Q: The target is an HU family DNA-binding protein from the Terrabacteria group.

Target sequence: MTKQEFVDQVANSSGLGKSEAGKAVDSVLQVIEETLSRGGEVAFTGFGKFSVADRGARQGVNPQTGERIQIAASRVPRFSAGSSLKSAVKSGAGAPGGGEPGGGFGG

Starting minibinder: SSAAAAVKRIQRALERLMEEFEEFQKEMDEELDRLEEAGADDEAERRVQRRMLEGGFAFLVESMTLLAELRRAAREAAREEEEEEEEEEQ

Backbone model:
């Protein structure tokens, strides 16, 4: 699903215009990005969290030139699924909806 | 029952979604590896990182949607079982 297709679905389900839905989606992504840039995390209890993953510094070889290069450490956004979501996949239908009203995410 | 079948279908869909997301993250890491080794500019790497952020958000929303559907289908399946038991007791 592309970002534009997602924005269209948000507009349809919420009753927002496409421009308003687009701004809302962009704002959510911007907040997550800014939070991660400061070393923070954004958690969605019961589903998982956005965090920063480190990619370590390493030496590589440019495949086109054969030149040895030093590749600096970098940071990337990472979403990790939470245990409740993983449990729903592993144990079946009863875990999130059938076993406990208000489950892990109040829904 | 049709609700019980829906429960199983949604579980398989959620399992596939999680597998696809794990593969997606691996593919993004591999793309970053290739860009870094080729000496690609910062803009190319920023585009991949943006895709990672957007893909994670899409996964979050899709998994929330499927889990809500799973809950509804599980409740309906339980109601169908109760109705079947009542009919058999007659």
């Amino acid at each position: 699903m592309t970002k534009q297709e997602f924005v269209d679905q948000v507009a349809n389900s919420s009753g927002l215009g496409k421009s308003e839905a687009g701004k809302a989606v962009d704002s959510v992504l911007q907040v997550i990005e800014e939070t991660l840039s400061r070393g923070g995390e954004v958690a969605f209890t019961g589903f998982g969290k956005f965090s920063v993953a480190d990619r370590g510094a390493r030496q590589g070889v440019n495949p086109q030139t054969g030149e040895r290069i030093q590749i600096a450490a970098s940071r990337v956004p990472r979403f990790s699924a939470g245990s409740s979501l993983k449990s729903a996949v592993k144990s079946g239908a009863g875990a999130p909806g059938g076993g406990e009203p208000g489950g892990g995410f109040g829904g | 029952s049709s609700a019980a079948a829906a429960v199983k279908r949604i579980q398989r869909a959620l399992e596939r979604l999680m597998e696809e997301f794990e593969e997606f993250q691996k593919e993004m890491d591999e793309e970053l590896d290739r860009l870094e080794e080729a000496g690609a500019d910062d803009e190319a790497e920023r585009r991949v990182q943006r895709r990672m952020l957007e893909g994670g958000f899409a996964f979050l929303v899709e998994s929330m949607t499927l889990l809500a559907e799973l809950r509804r289908a599980a409740r309906e399946a339980a109601r169908e079982e109760e109705e079947e038991e009542e009919e058999e007791e007659q």

A: Every structure and outcome here is a computed prediction, not a laboratory measurement.

Q: I'm tempted to drop the binder substitutions E37L+R50Q+S63L. Would I miss a better binder?

A: No, drop them; predicted binding declines. L37 gains packing on target G60 and I71, and L63 reaches target F47, but salt bridges to target R58 and E33 disappear. The starting design remains the parent, the best so far, on which each step builds.

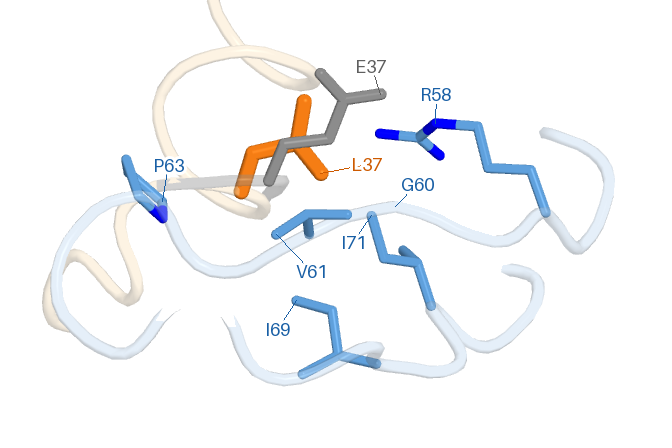
E37L near target R58, G60 and I71, with the old side chain gray, the new one orange and target residues blue. These views use one predicted model apiece and draw its polar contacts as dashes; the text counts only contacts that most of the models share.

Q: Any binding penalty from A38L+A58I?

A: None; it's a predicted bonus, and this becomes the parent. Both alanines offer little contact, whereas L38 rests against target P63 and Q64, and I58 against target M1 and F6. Larger nonpolar side chains probably fill unused space, though neither earns separate credit.

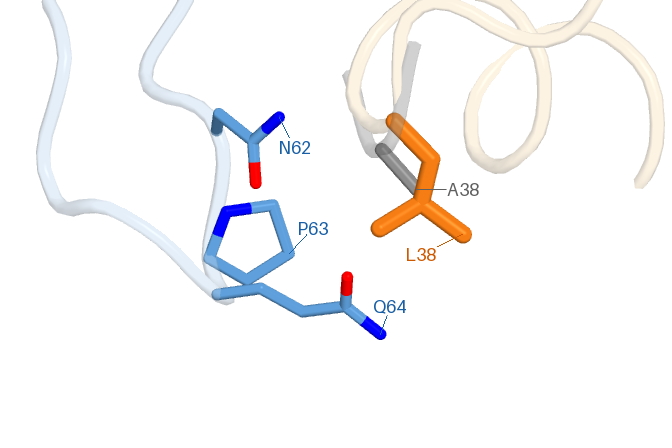
A38L beside target N62, P63 and Q64.

Q: If the parent acquires D33E+R50N+E62I, which way would binding move?

A: Downward, the predictions say. Binder E33 keeps its charge but loses the salt bridges to target R55 and R58, while N50 loses the bridge to target E33. I62 still meets target M1, apparently without compensating.

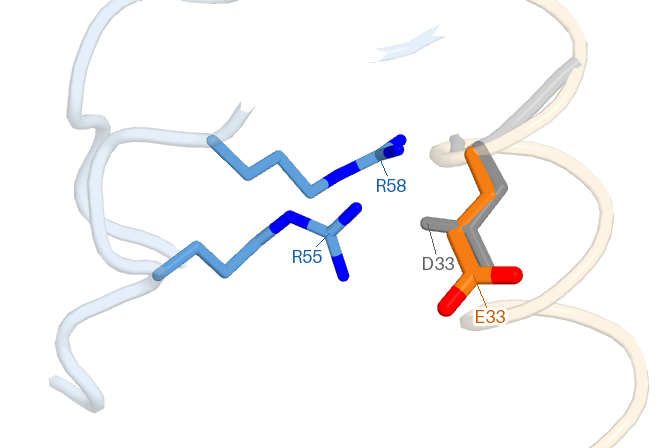
D33E beside target R55 and R58.

Q: Does F21P+I58V+V61T hurt binding?

A: Yes, predicted binding falls sharply. P21 and V58 only graze target F79 and M1 respectively, and T61 brings a polar group near target F6. Proline may also disrupt the binder's first helix.

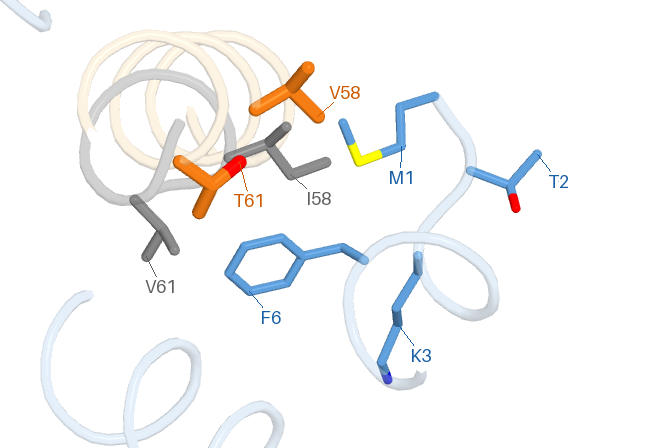
I58V+V61T near target M1 and F6.

Q: Does Q49W+M64I leave binding intact?

A: No, it impairs modelled binding. W49 adds packing on target L36 and a hydrogen bond to the backbone of target R75, while I64 stays against target F47. These contacts don't explain the decline.

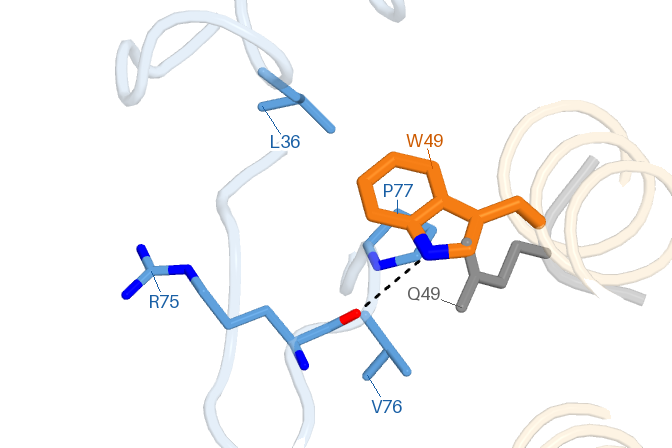
Q49W among target L36, R75, V76 and P77.

Q: How does E15D+E54R+M64S fare compared with the parent?

A: It fares worse in prediction. Binder position 54 trades target L29 for target K3, where arginine meets a like charge. D15 and S64 still reach target V89 and F47 respectively, but probably cover those nonpolar surfaces less well.

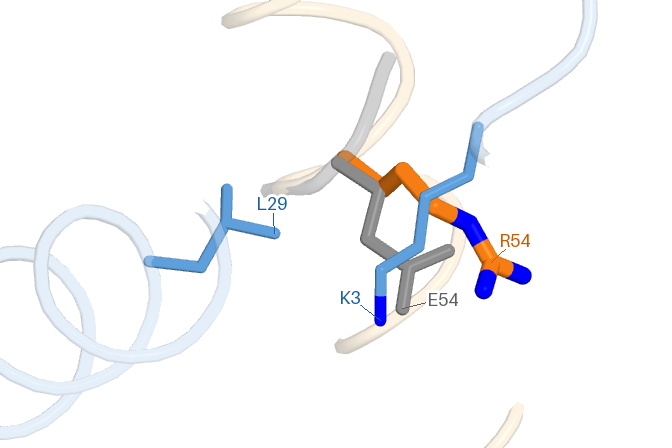
E54R near target K3 and L29.

Q: Would skipping D29E+F57V+L70Y mean missing a better binder?

A: No, computed binding declines. E29 keeps the salt bridge to target R78 but loses that to target R55, suggesting that the acid's length matters. New packing by V57 on target F50 and Y70 on target A88 doesn't rescue this step.

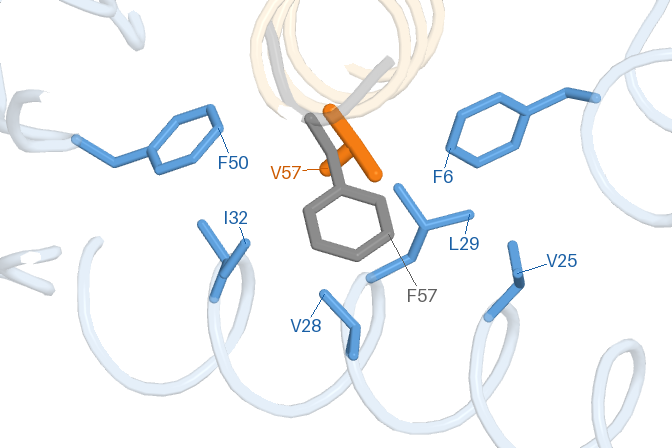
F57V among target F6, V28, L29 and F50.

Q: Any penalty from Q25M+V61A+E62K?

A: None is predicted, and no bonus either, so the parent stays. M25 settles against target R78, while A61 and K62 preserve contact with target F6 and M1 respectively. These positions seem fairly tolerant.

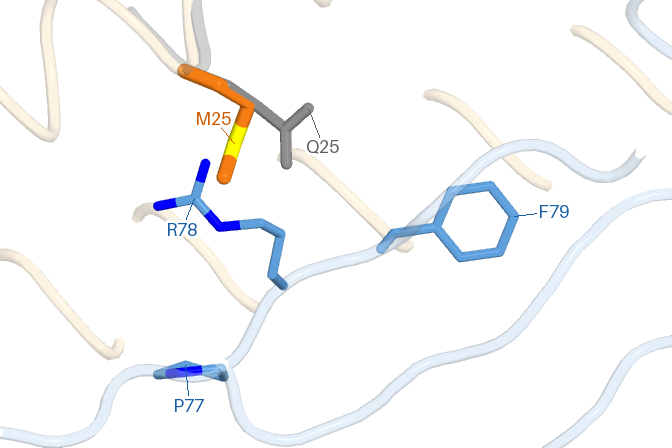
Q25M beside target P77, R78 and F79.

Q: Suppose the parent takes on D29H+L32K+L38Y. Where does binding go?

A: Steeply downward, in prediction. No reliable bound arrangement emerges, so the new contacts are unknown. Removing the acid that pairs with target R55 and R78, while placing lysine near that same R55, plausibly spoils the charge match.

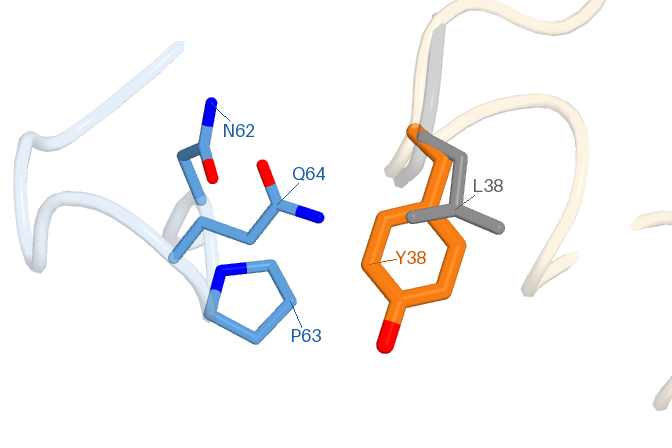
L38Y with target N62, P63 and Q64.

Q: Does G56A+S63W hurt binding?

A: Yes, it is expected to. A56 meets target F50 and W63 reaches target V89, but binder E15 and M18 lose their hold on that valine. The bulky tryptophan may displace them.

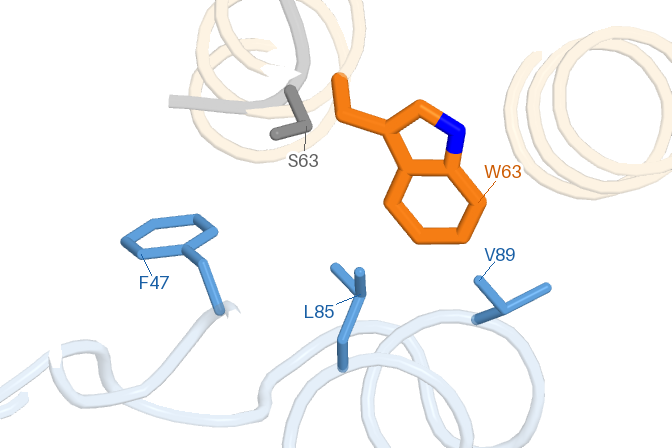
S63W near target F47, L85 and V89.

Q: Does binding survive Q49A+F57L+S63I?

A: Yes, essentially untouched in prediction, and the parent stays. L57 contacts target F6, V28 and L29 as phenylalanine does, so the ring seems dispensable. A49 keeps target P77 but releases target V76, and I63 stays on target L85.

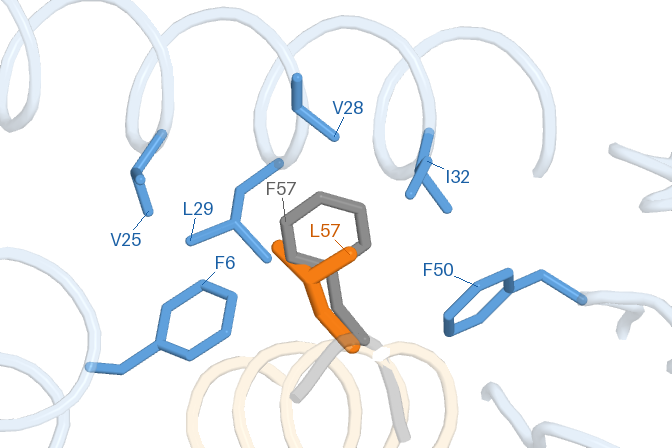
F57L among target F6, V28 and L29.

Q: Briefly, how does R12T+D29W compare with the parent?

A: Its predicted binding is far worse. Binder position 12 has no stable target contact either way. W29 lies against target A53, R55 and V76 but forfeits the salt bridges to target R55 and R78, the likelier cause.

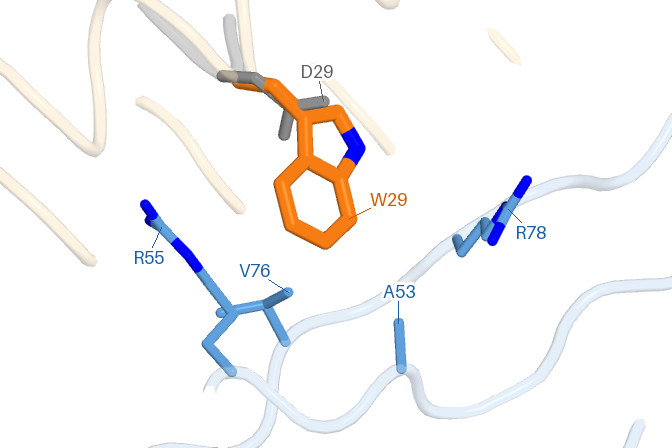
D29W near target A53, R55, V76 and R78.

Q: I'm inclined to leave out F21Y+R50Q+F57L. Would I miss a better binder?

A: Yes, keep it; it is predicted to bind better and becomes the parent. Y21 retains packing on target F79 and hydrogen-bonds to its backbone, as binder Q25 now does. Q50 gives up the salt bridge to target E33 but removes a positive charge near target K3. Either substitution could help, while L57 preserves the existing contacts.

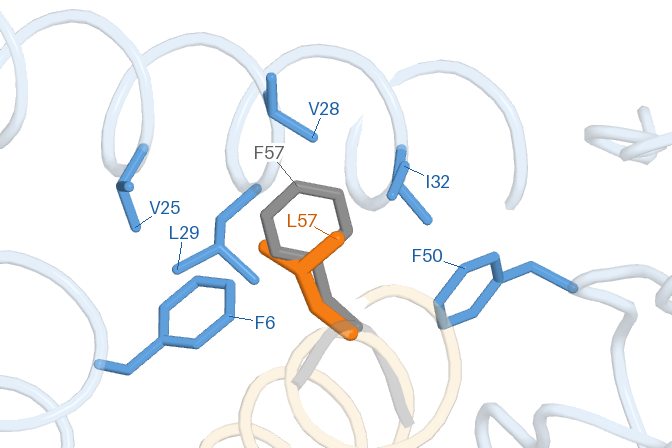
F57L with target F6, V28 and L29.

Q: Is there a binding cost to D29Q+L53A?

A: Yes, a large predicted penalty, and the binder can't be placed with confidence. Q29 lacks the charge that pairs with target R55 and R78, and A53 shortens a side chain resting on target E33 and P77. Either loss might be responsible.

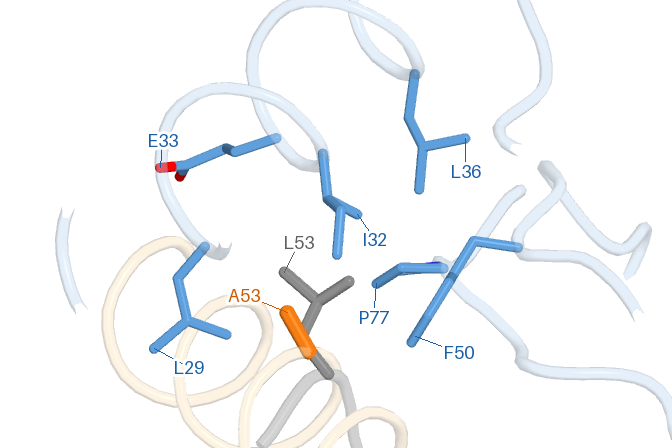
L53A with target I32, E33, F50 and P77.

Q: With Q25E+E45H+A74Q added, which direction would binding move?

A: Probably nowhere; the prediction stays flat and the parent is retained. E25 swaps a hydrogen bond to the backbone of target F79 for a salt bridge to target R78, perhaps an even trade. H45 and Q74 make no lasting target contact.

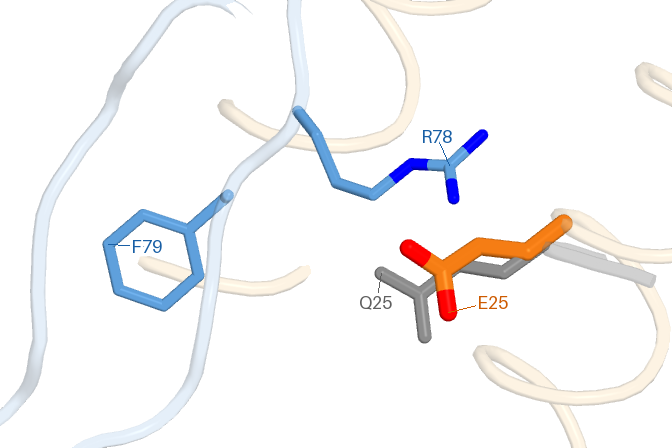
Q25E beside target R78 and F79.

Q: Does I10T+D33T+Q49A harm binding?

A: No, computed binding is essentially unchanged, so the parent stays. T33 replaces salt bridges to target R55 and R58 with hydrogen bonds, suggesting that a neutral polar group suffices here. A49 again releases target V76, and T10 has no steady target partner.

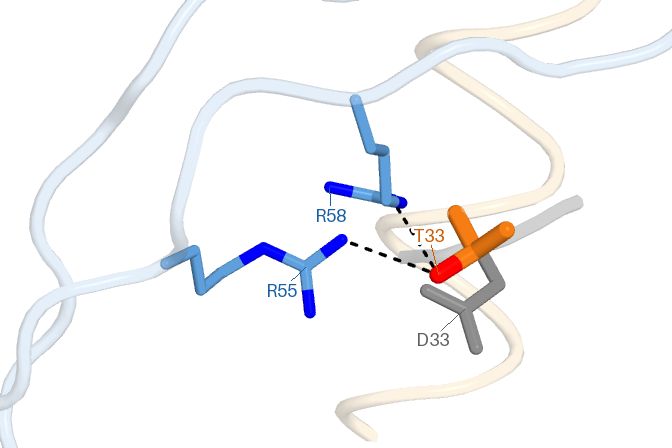
D33T beside target R55 and R58.

Q: Does D33T+E37L+L67M leave binding intact?

A: Yes, and predicted binding improves, making this the parent. L37 exchanges a salt bridge to target R58 for packing on target G60, V61 and I71. T33 hydrogen-bonds to target R55 and R58, and M67 adds target L85 to its contacts with target F47 and A88. Broader nonpolar contact may explain the gain, but E37L also appears in a losing step, so its own contribution is uncertain.

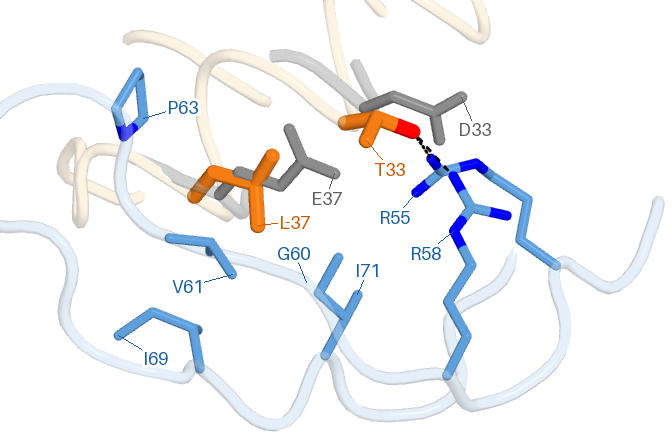
E37L+D33T near target R55, R58, G60, V61 and I71.

Q: Which design comes out best overall?

A: The one carrying F21Y+D33T+E37L+A38L+R50Q+F57L+A58I+L67M. It is predicted to bind far better than the start, with a confidently modelled interface.

Its sequence: SSAAAAVKRIQRALERLMEEYEEFQKEMDEELTRLELLGADDEAERRVQQRMLEGGLIFLVESMTLMAELRRAAREAAREEEEEEEEEEQ

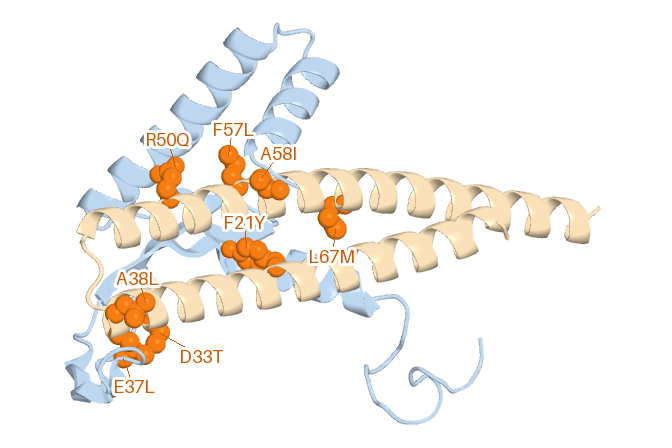
The whole final complex, with the target pale blue, the binder pale orange and side chains that differ from the start as orange spheres.

Q: What does this target want from a binder?

A: On the binder's first helix, the predictions favor aspartate at 29 facing target R55, and aspartate or threonine at 33 facing target R55 and R58. The favored combinations also put tyrosine at 21 against target F79, and leucines at 37 and 38 along the target stretch from G60 to Q64.

On the second helix, they favor a nonpolar face. Binder L53, L57 and I58 cover the patch around target M1, F6, L29 and I32, while binder L60, M64 and M67 gather around target F47.

They argue most against replacing binder D29, since every step that does so fares worse, even with glutamate. Other binder changes to avoid include proline at 21, positive charge at 32 or 54, alanine at 53 and tryptophan at 63. All come bundled with other substitutions, so each warning is an inference.